User: Which surface of this DUF2203 family protein, from the Terrabacteria group, does the minibinder cover?

Target: MQRLRTYTVDEANRELPRVRPIVAQIAELSALRPDLEEQLRMAEYAMQRPSANGEEREREQQARDAVQGAEEELLKAVLSLNSMGIQLKGPLEGLIDFPSYRDGELVELCWKLGEERVDHWHHVGEGFGGRKKL

Starting binder: QSNADRPLSRKDAGTLAIKQFESLVLVSKRPLNGKKALKAYVESITEETTDLTFEKPKGISDDIYKIIELHVEALKKAIEKEMAAQ

Predicted structure:
Amino acid sequence: MQRLRTYTVDEANRELPRVRPIVAQIAELSALRPDLEEQLRMAEYAMQRPSANGEEREREQQARDAVQGAEEELLKAVLSLNSMGIQLKGPLEGLIDFPSYRDGELVELCWKLGEERVDHWHHVGEGFGGRKKL
Amino acid sequence: QSNADRPLSRKDAGTLAIKQFESLVLVSKRPLNGKKALKAYVESITEETTDLTFEKPKGISDDIYKIIELHVEALKKAIEKEMAAQ
């Protein structure tokens, strides 16, 4: 079940060990995806040759399965973050936000893959470029 | 103090639901019209009722579209749950 909630700074930092591998998977799959798509395009081209045979057909099916599988795993990983009330903001960068309240205003606690702690925030809509130190 | 115990306003719940849907858009690589439908649904429960349907975008597989459609339904239910928890 998807969850709508906010986090304190402490709650967000306590969740990071569980969150970090999910975000790393998203970043890895996002980085791999263009290569998988290129492999599919090349396999589709090879299948158009008059000499194409069962080996080319099997290679095309495998390439197609790989593209679809990566997309499905990305969606499942994003749904997993959503089930924790966490928002993916940048797939390749591993950028996520935790909704939070700051002085009564709904804001976003910002974390990027590779950072040790949740220690930045920004106003809703400002994104990474507008983040401020906690 | 845990923010998990604070009630969300209707407006804030809608904002968070839209942000979660936007996360799906980031990884889909396809235009999704569900953001407009979800935003219109959120606005209808705050102002007026509008009957909205989620339409499948062209070029998306049935399996992926089903995942997205179930997510939109789950977000609608999450908004309703937050409003009922007042």

Reply: Binder helix 1 runs across the target's strand residues Gln87, Tyr101 and Leu106 and a hydrophobic helical patch at Leu74, Leu75 and Val78. Helices 1 and 3 also meet the target's N-terminal loop around Leu4. All structures and outcomes here are model predictions rather than measurements.

User: How does a candidate with S28N and L75V fare?

Reply: Binder Ser28, in a loop, grazes target Arg33 and Glu71, while binder Leu75, in helix 3, grazes target Leu4. The pair is computed to be unfavorable. Asn28 brushes only Arg33 and Val75 has no stable partner, so light contacts may have been lost for little return.

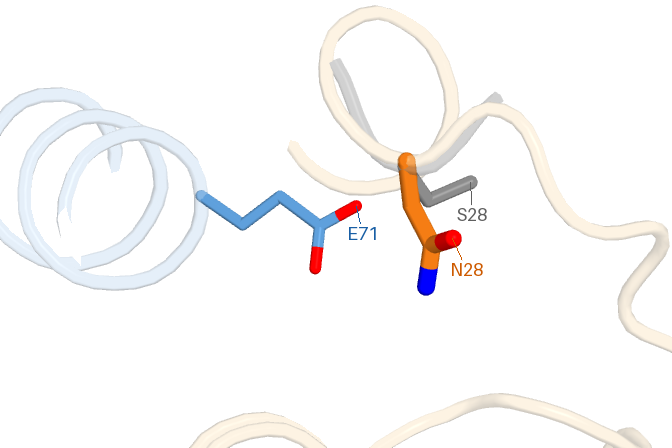
S28N beside target Glu71, with the old side chain gray, the new one orange and target residues blue. Here and below, any dashes link polar atoms that lie close in one sampled model; only those that persist from model to model count as bonds in the text.

User: What about T15I and A17I?

Reply: In helix 1, Thr15 rests on target Leu106 and Ala17 on target Leu4. This candidate is computed to be favorable and becomes the incumbent. The isoleucines keep those partners, probably covering the leucines with more nonpolar surface, though neither can be credited alone.

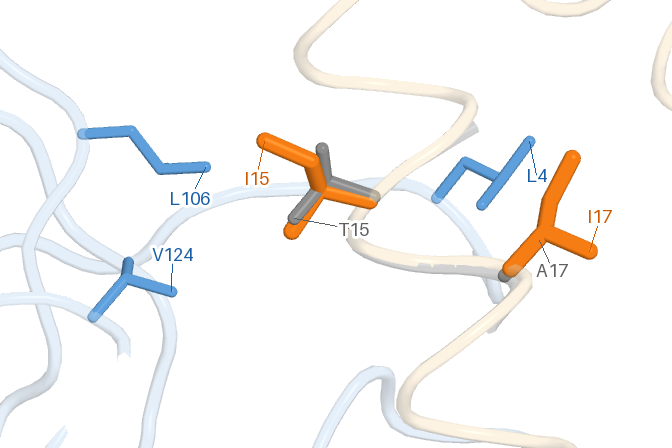
T15I and A17I with target Leu4, Leu106 and Val124.

User: And I17A with Q20L?

Reply: Ile17 lies against target Leu4, while Gln20 hydrogen-bonds to the target's Arg3 backbone and Asn82. The result is computed to be unfavorable. Ala17 hardly reaches Leu4, and Leu20, despite meeting target Gly85 and Gln87, cannot bond to Arg3. Either loss could matter.

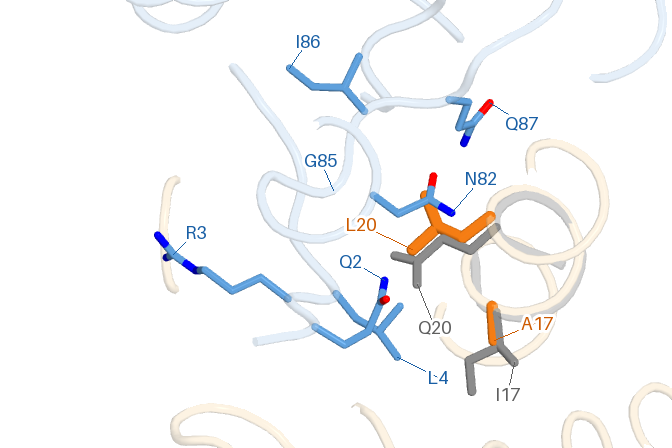
Q20L and I17A with target Arg3, Leu4 and Asn82.

User: Next, A37F and Y41T?

Reply: Both sit in helix 2, without lasting target contact. Together they are computed to be unfavorable. The new residues find no partners either, so contacts leave this unexplained.

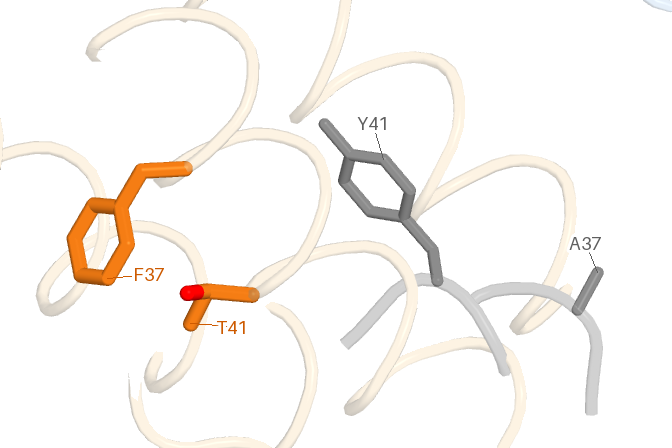
A37F and Y41T, with the old binder overlaid on the new pose and no target residue close enough to draw.

User: How about I17Y and Y41K?

Reply: Ile17 covers target Leu4, and Tyr41 is off the interface. The substitutions are computed to be unfavorable. Lys41 remains unengaged and Tyr17 only skims Leu4, suggesting that a ring fits there less well than isoleucine.

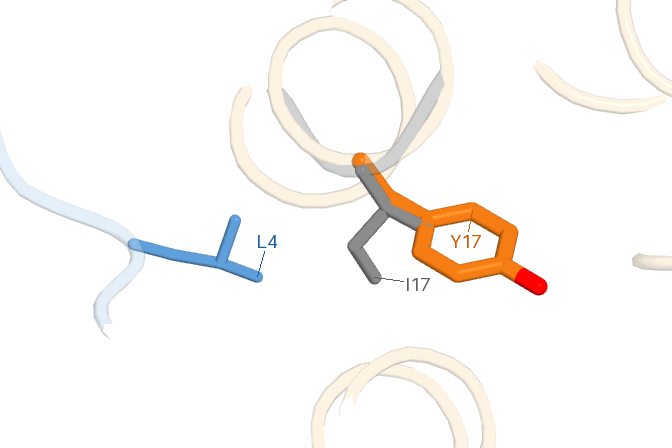
I17Y beside target Leu4.

User: What do D12Y and L26T do?

Reply: In helix 1, Asp12 hydrogen-bonds to target Tyr101, and Leu26 leans on target Lys89 and Pro91. Replacing both is computed to be unfavorable. Tyr12 trades that bond for one to the target's Leu106 backbone, Thr26 keeps only Pro91, and binder Leu8 leaves Tyr101. Both sites may fit less snugly.

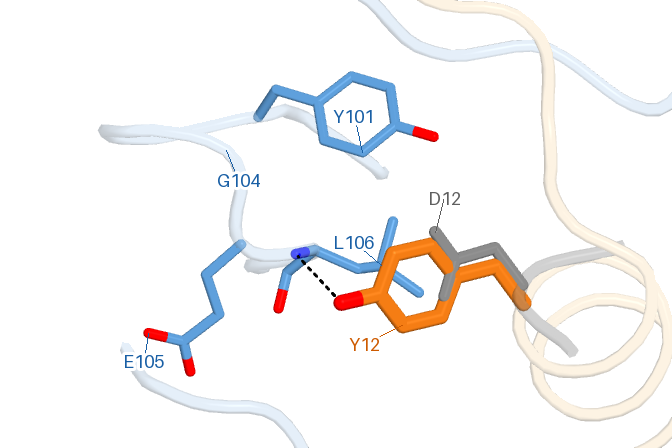
D12Y with target Tyr101 and Leu106.

User: Consider Q20H and L24Y.

Reply: Gln20 bonds to target Arg3 and Asn82, and Leu24, one turn along, sits on target Val78 and Leu79. This combination is computed to be strongly unfavorable. His20 bonds to target Gln2 instead, while Tyr24 merely brushes target Leu75 and Val78. Polar anchoring and hydrophobic packing seem to suffer together.

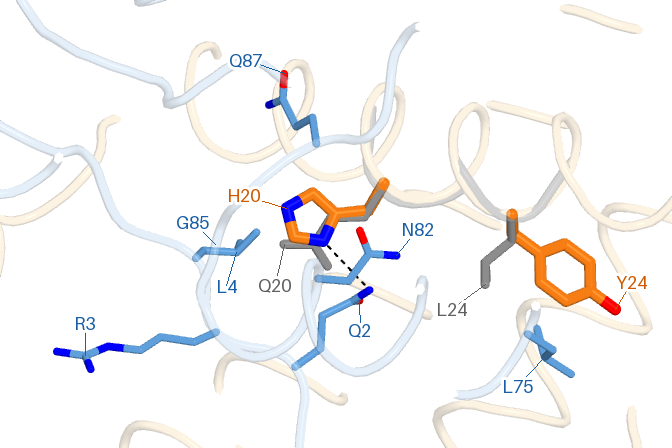
Q20H and L24Y with target Gln2, Arg3, Leu75 and Asn82.

User: And Q1M with N3K?

Reply: In the binder's N-terminal loop, Gln1 grazes target Thr8 and Glu11, while Asn3 touches target Arg5 and bonds to the Thr6 backbone. The candidate is computed to be unfavorable. Neither replacement holds a contact, which may leave the tail untethered.

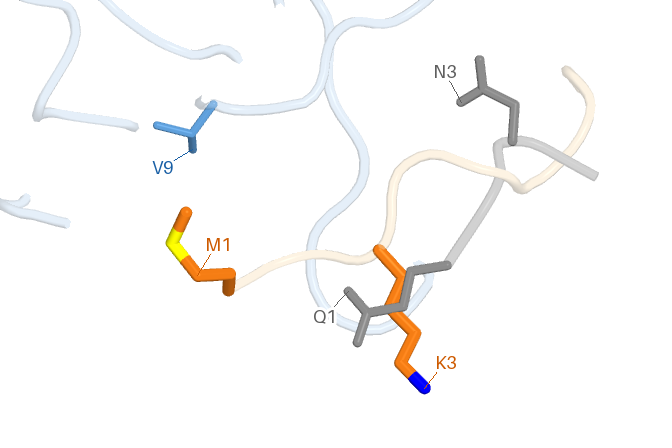
N3K and Q1M near target Val9, with the old binder overlaid on the new pose.

User: What happens with R6A and K29W?

Reply: Both are loop residues. Arg6 forms a salt bridge with target Glu11 and touches Tyr101; Lys29 forms one with target Glu37 and touches Arg33. The change is computed to be unfavorable. Trp29 spreads over target Arg33, Leu36, Ala70, Glu71 and Leu74, but Ala6 disengages, the pose shifts, and binder Val27 loses its backbone bond to Arg33. The added packing apparently cannot repay the lost polar links.

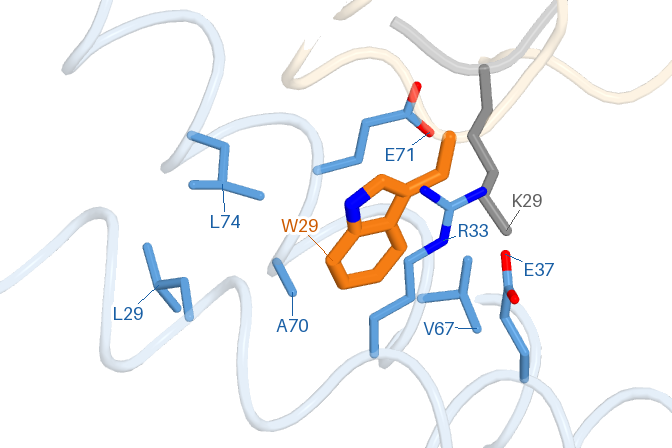
K29W with target Arg33, Glu37, Glu71 and Leu74.

User: Suppose D12Y comes with I15A?

Reply: Asp12 bonds to target Tyr101, and both it and Ile15 touch target Leu106. The outcome is computed to be sharply unfavorable. Tyr12 again bonds to the Leu106 backbone, while Ala15 loses contact. The drop exceeds that of the earlier D12Y candidate, hinting that bulk at position 15 matters.

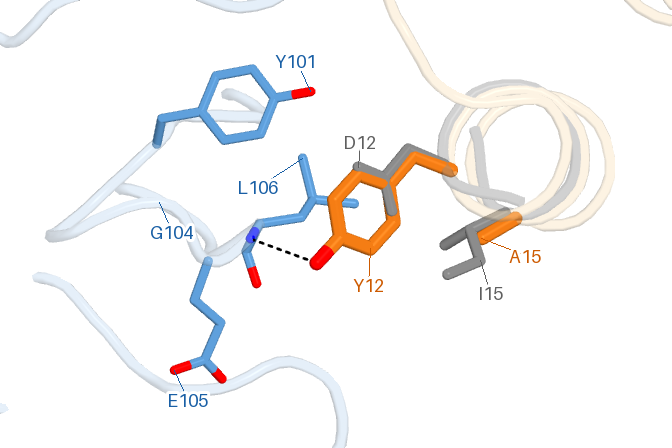
D12Y and I15A with target Tyr101 and Leu106.

User: What of S9T and Y41L?

Reply: Ser9, in a loop, skims target Tyr101, and Tyr41 has no target partner. These are computed to be unfavorable. Contacts at both positions stay the same and offer no explanation.

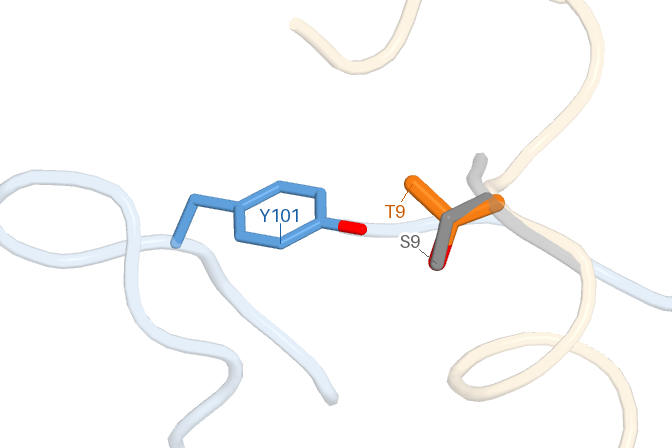
S9T beside target Tyr101.

User: And L24Y with K29R?

Reply: Leu24 covers target Val78 and Leu79; Lys29 pairs with target Glu37 beside Arg33. The predictions come out unfavorable. Tyr24 exchanges Val78 for target Leu75, and Arg29 keeps the salt bridge but brings its charge near Arg33. Poorer fit or repulsion could be responsible.

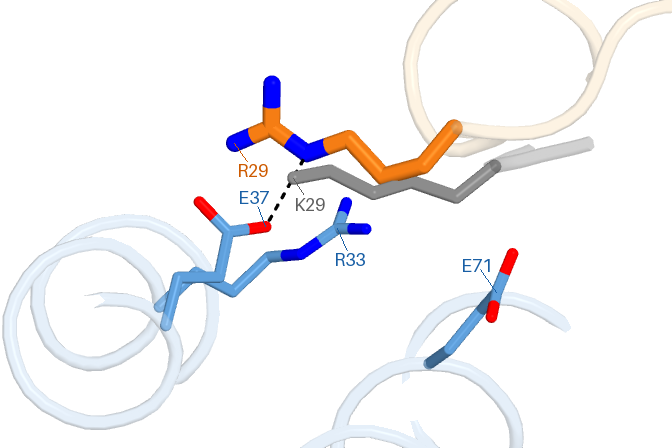
K29R with target Arg33, Glu37 and Glu71.

User: How do K19Y and K36Y compare?

Reply: Lys19, in helix 1, touches target Gln87 near the like charge of Lys89, while Lys36, in helix 2, has no target partner. The pair is computed to be unfavorable. Tyr19 touches target Gln87, Lys89 and Val124, and Tyr36 stays clear, so the contacts do not account for the decline.

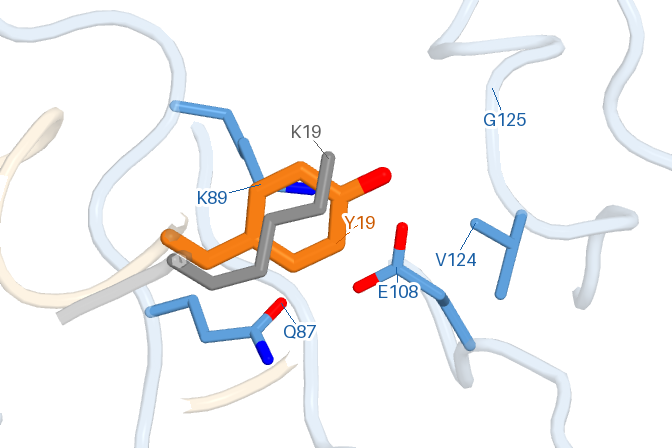
K19Y with target Gln87, Lys89 and Val124.

User: What about V27L and N33G?

Reply: Val27, ending helix 1, nestles among target Leu74, Val78 and Pro91, with its backbone bonded to Arg33. Binder Asn33, in helix 2, makes no lasting contact. This candidate is computed to be unfavorable. Leu27 adds target Leu88 and Gly33 grazes target Glu71 and Leu75, but binder Leu24 loses Leu79 and Lys29 its salt bridge. Leucine may displace its neighbors, or glycine may loosen the helix.

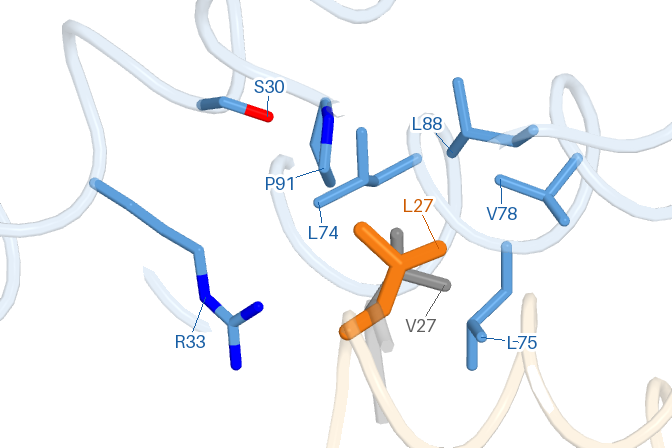
V27L with target Arg33, Leu74, Val78, Leu88 and Pro91.

User: And Q20F with I45S?

Reply: Gln20 bonds to target Arg3 and Asn82, while loop residue Ile45 lacks a steady partner. The substitutions are computed to be unfavorable. Ser45 stays unengaged, and Phe20 adds target Gln2, Leu4, Gly85 and Gln87. Like leucine and histidine, though, it loses the Arg3 bond, a plausible common cost.

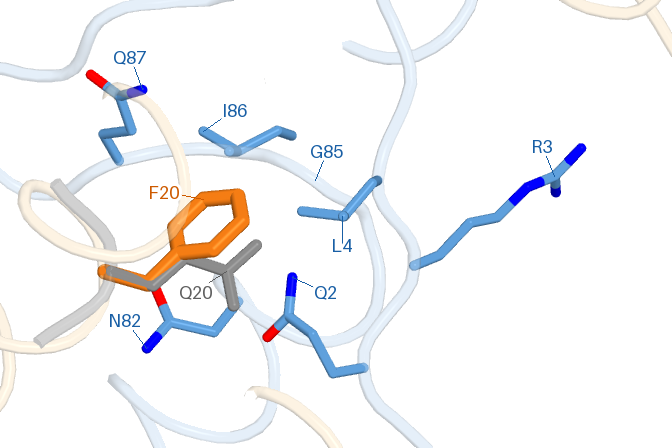
Q20F with target Arg3, Leu4, Asn82 and Gln87.

User: What comes of K19N and G34A?

Reply: Lys19 rests on target Gln87 near Lys89, and Gly34, in helix 2, is off the interface. The pair is computed to be strongly favorable, making this the incumbent. Asn19 keeps Gln87 and hydrogen-bonds to target Glu108. Binder Ser2 and Asn3 gain contacts with target Glu11, Thr6 and Tyr7, although Lys29 loses its salt bridge. Tyr19 also removed the charge without an overall gain, so the new bond may matter more. Ala34 touches no target residue but could steady its helix; the two effects cannot be separated.

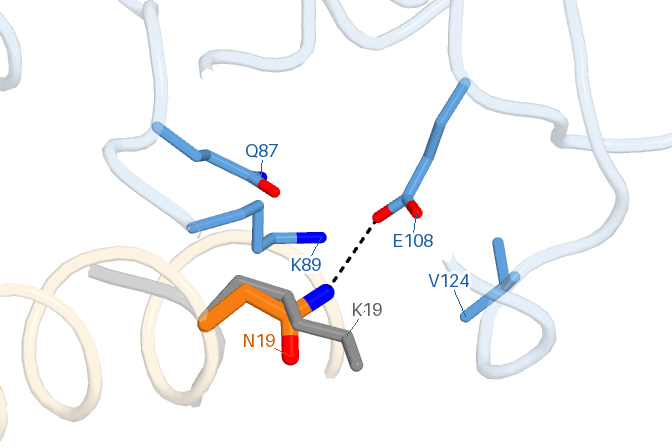
K19N with target Gln87, Lys89 and Glu108.

User: How about P7E and V27D?

Reply: Loop residue Pro7 grazes target Tyr101, and Val27 sits among target Leu74, Leu75, Val78 and Pro91. The effect is computed to be heavily unfavorable. Glu7 has no partner, and binder Asn3 loses target Thr6 and Tyr7. Asp27 forms a salt bridge with target Arg33 but abandons the hydrophobic patch, probably a poor exchange.

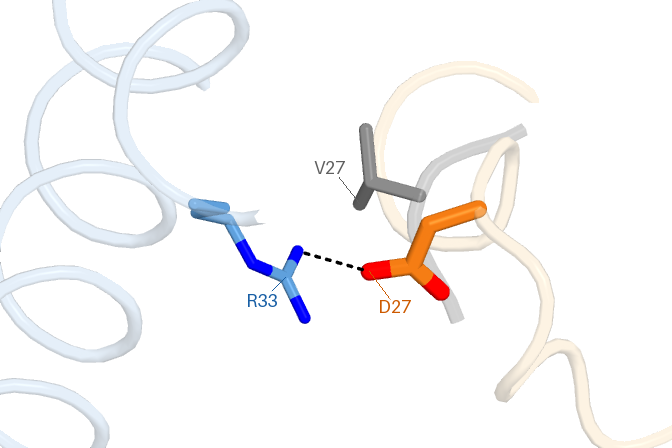
V27D beside target Arg33, with the old binder overlaid on the new pose.

User: And N3V with V27H?

Reply: Asn3 bonds to target Thr6 and Glu11, while Val27 fills the hydrophobic patch and bonds through its backbone to target Arg33. By a wide margin, this is computed to be unfavorable. Val3 only brushes target Thr8, and His27 touches just target Leu88 and Pro91. Both ends of the interface appear to loosen.

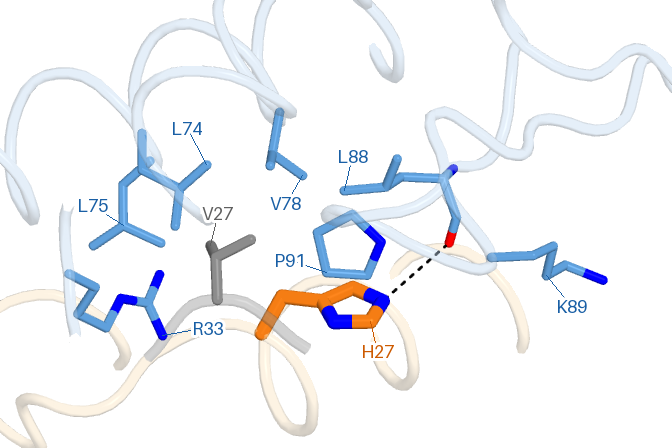
V27H with target Arg33, Leu74, Val78, Leu88 and Pro91.

User: What do I17A and D63E do?

Reply: Ile17 lies on target Leu4, and Asp63, in helix 3, has no stable target contact. The candidate is computed to be strongly unfavorable. Glu63 stays unengaged, while Ala17 again scarcely reaches Leu4. Binder Leu16 now touches that leucine but seemingly cannot compensate.

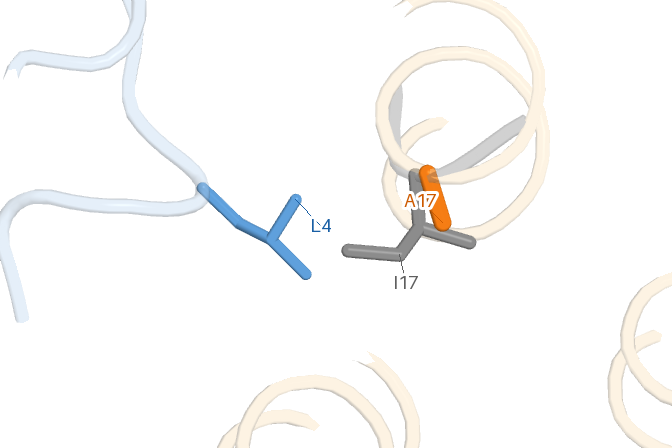
I17A beside target Leu4.

User: Which design is best overall?

Reply: The incumbent carrying T15I, A17I, K19N and G34A, computed to be far more favorable than the start, with a confidently predicted interface.

Final binder: QSNADRPLSRKDAGILIINQFESLVLVSKRPLNAKKALKAYVESITEETTDLTFEKPKGISDDIYKIIELHVEALKKAIEKEMAAQ

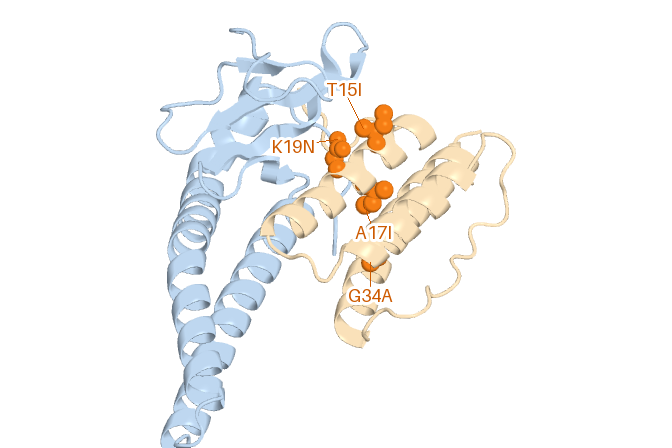
The final complex, with the target pale blue, the binder pale orange and side chains that differ from the start as orange spheres.

User: So what does this target want from a binder?

Reply: The predictions favor a helix with aliphatic side chains on the target's nonpolar spots: binder Ile15 on Leu106, Ile17 on Leu4, Leu24 on Val78 and Leu79, Leu26 on Pro91, and compact Val27 among Leu74, Leu75 and Val78. They also favor well-placed hydrogen bonds: binder Asp12 to Tyr101, Asn19 to Glu108, Gln20 to Arg3 and Asn82, and Asn3 to Thr6.

They argue against alanine at binder positions 15 and 17, aromatic rings at 12, 17, 19, 20 and 24, and polar or charged residues at 27. Extra contacts often fail to help when an existing polar link is lost. Since every candidate carries two substitutions, these preferences remain inferences, firmest where a pattern recurs.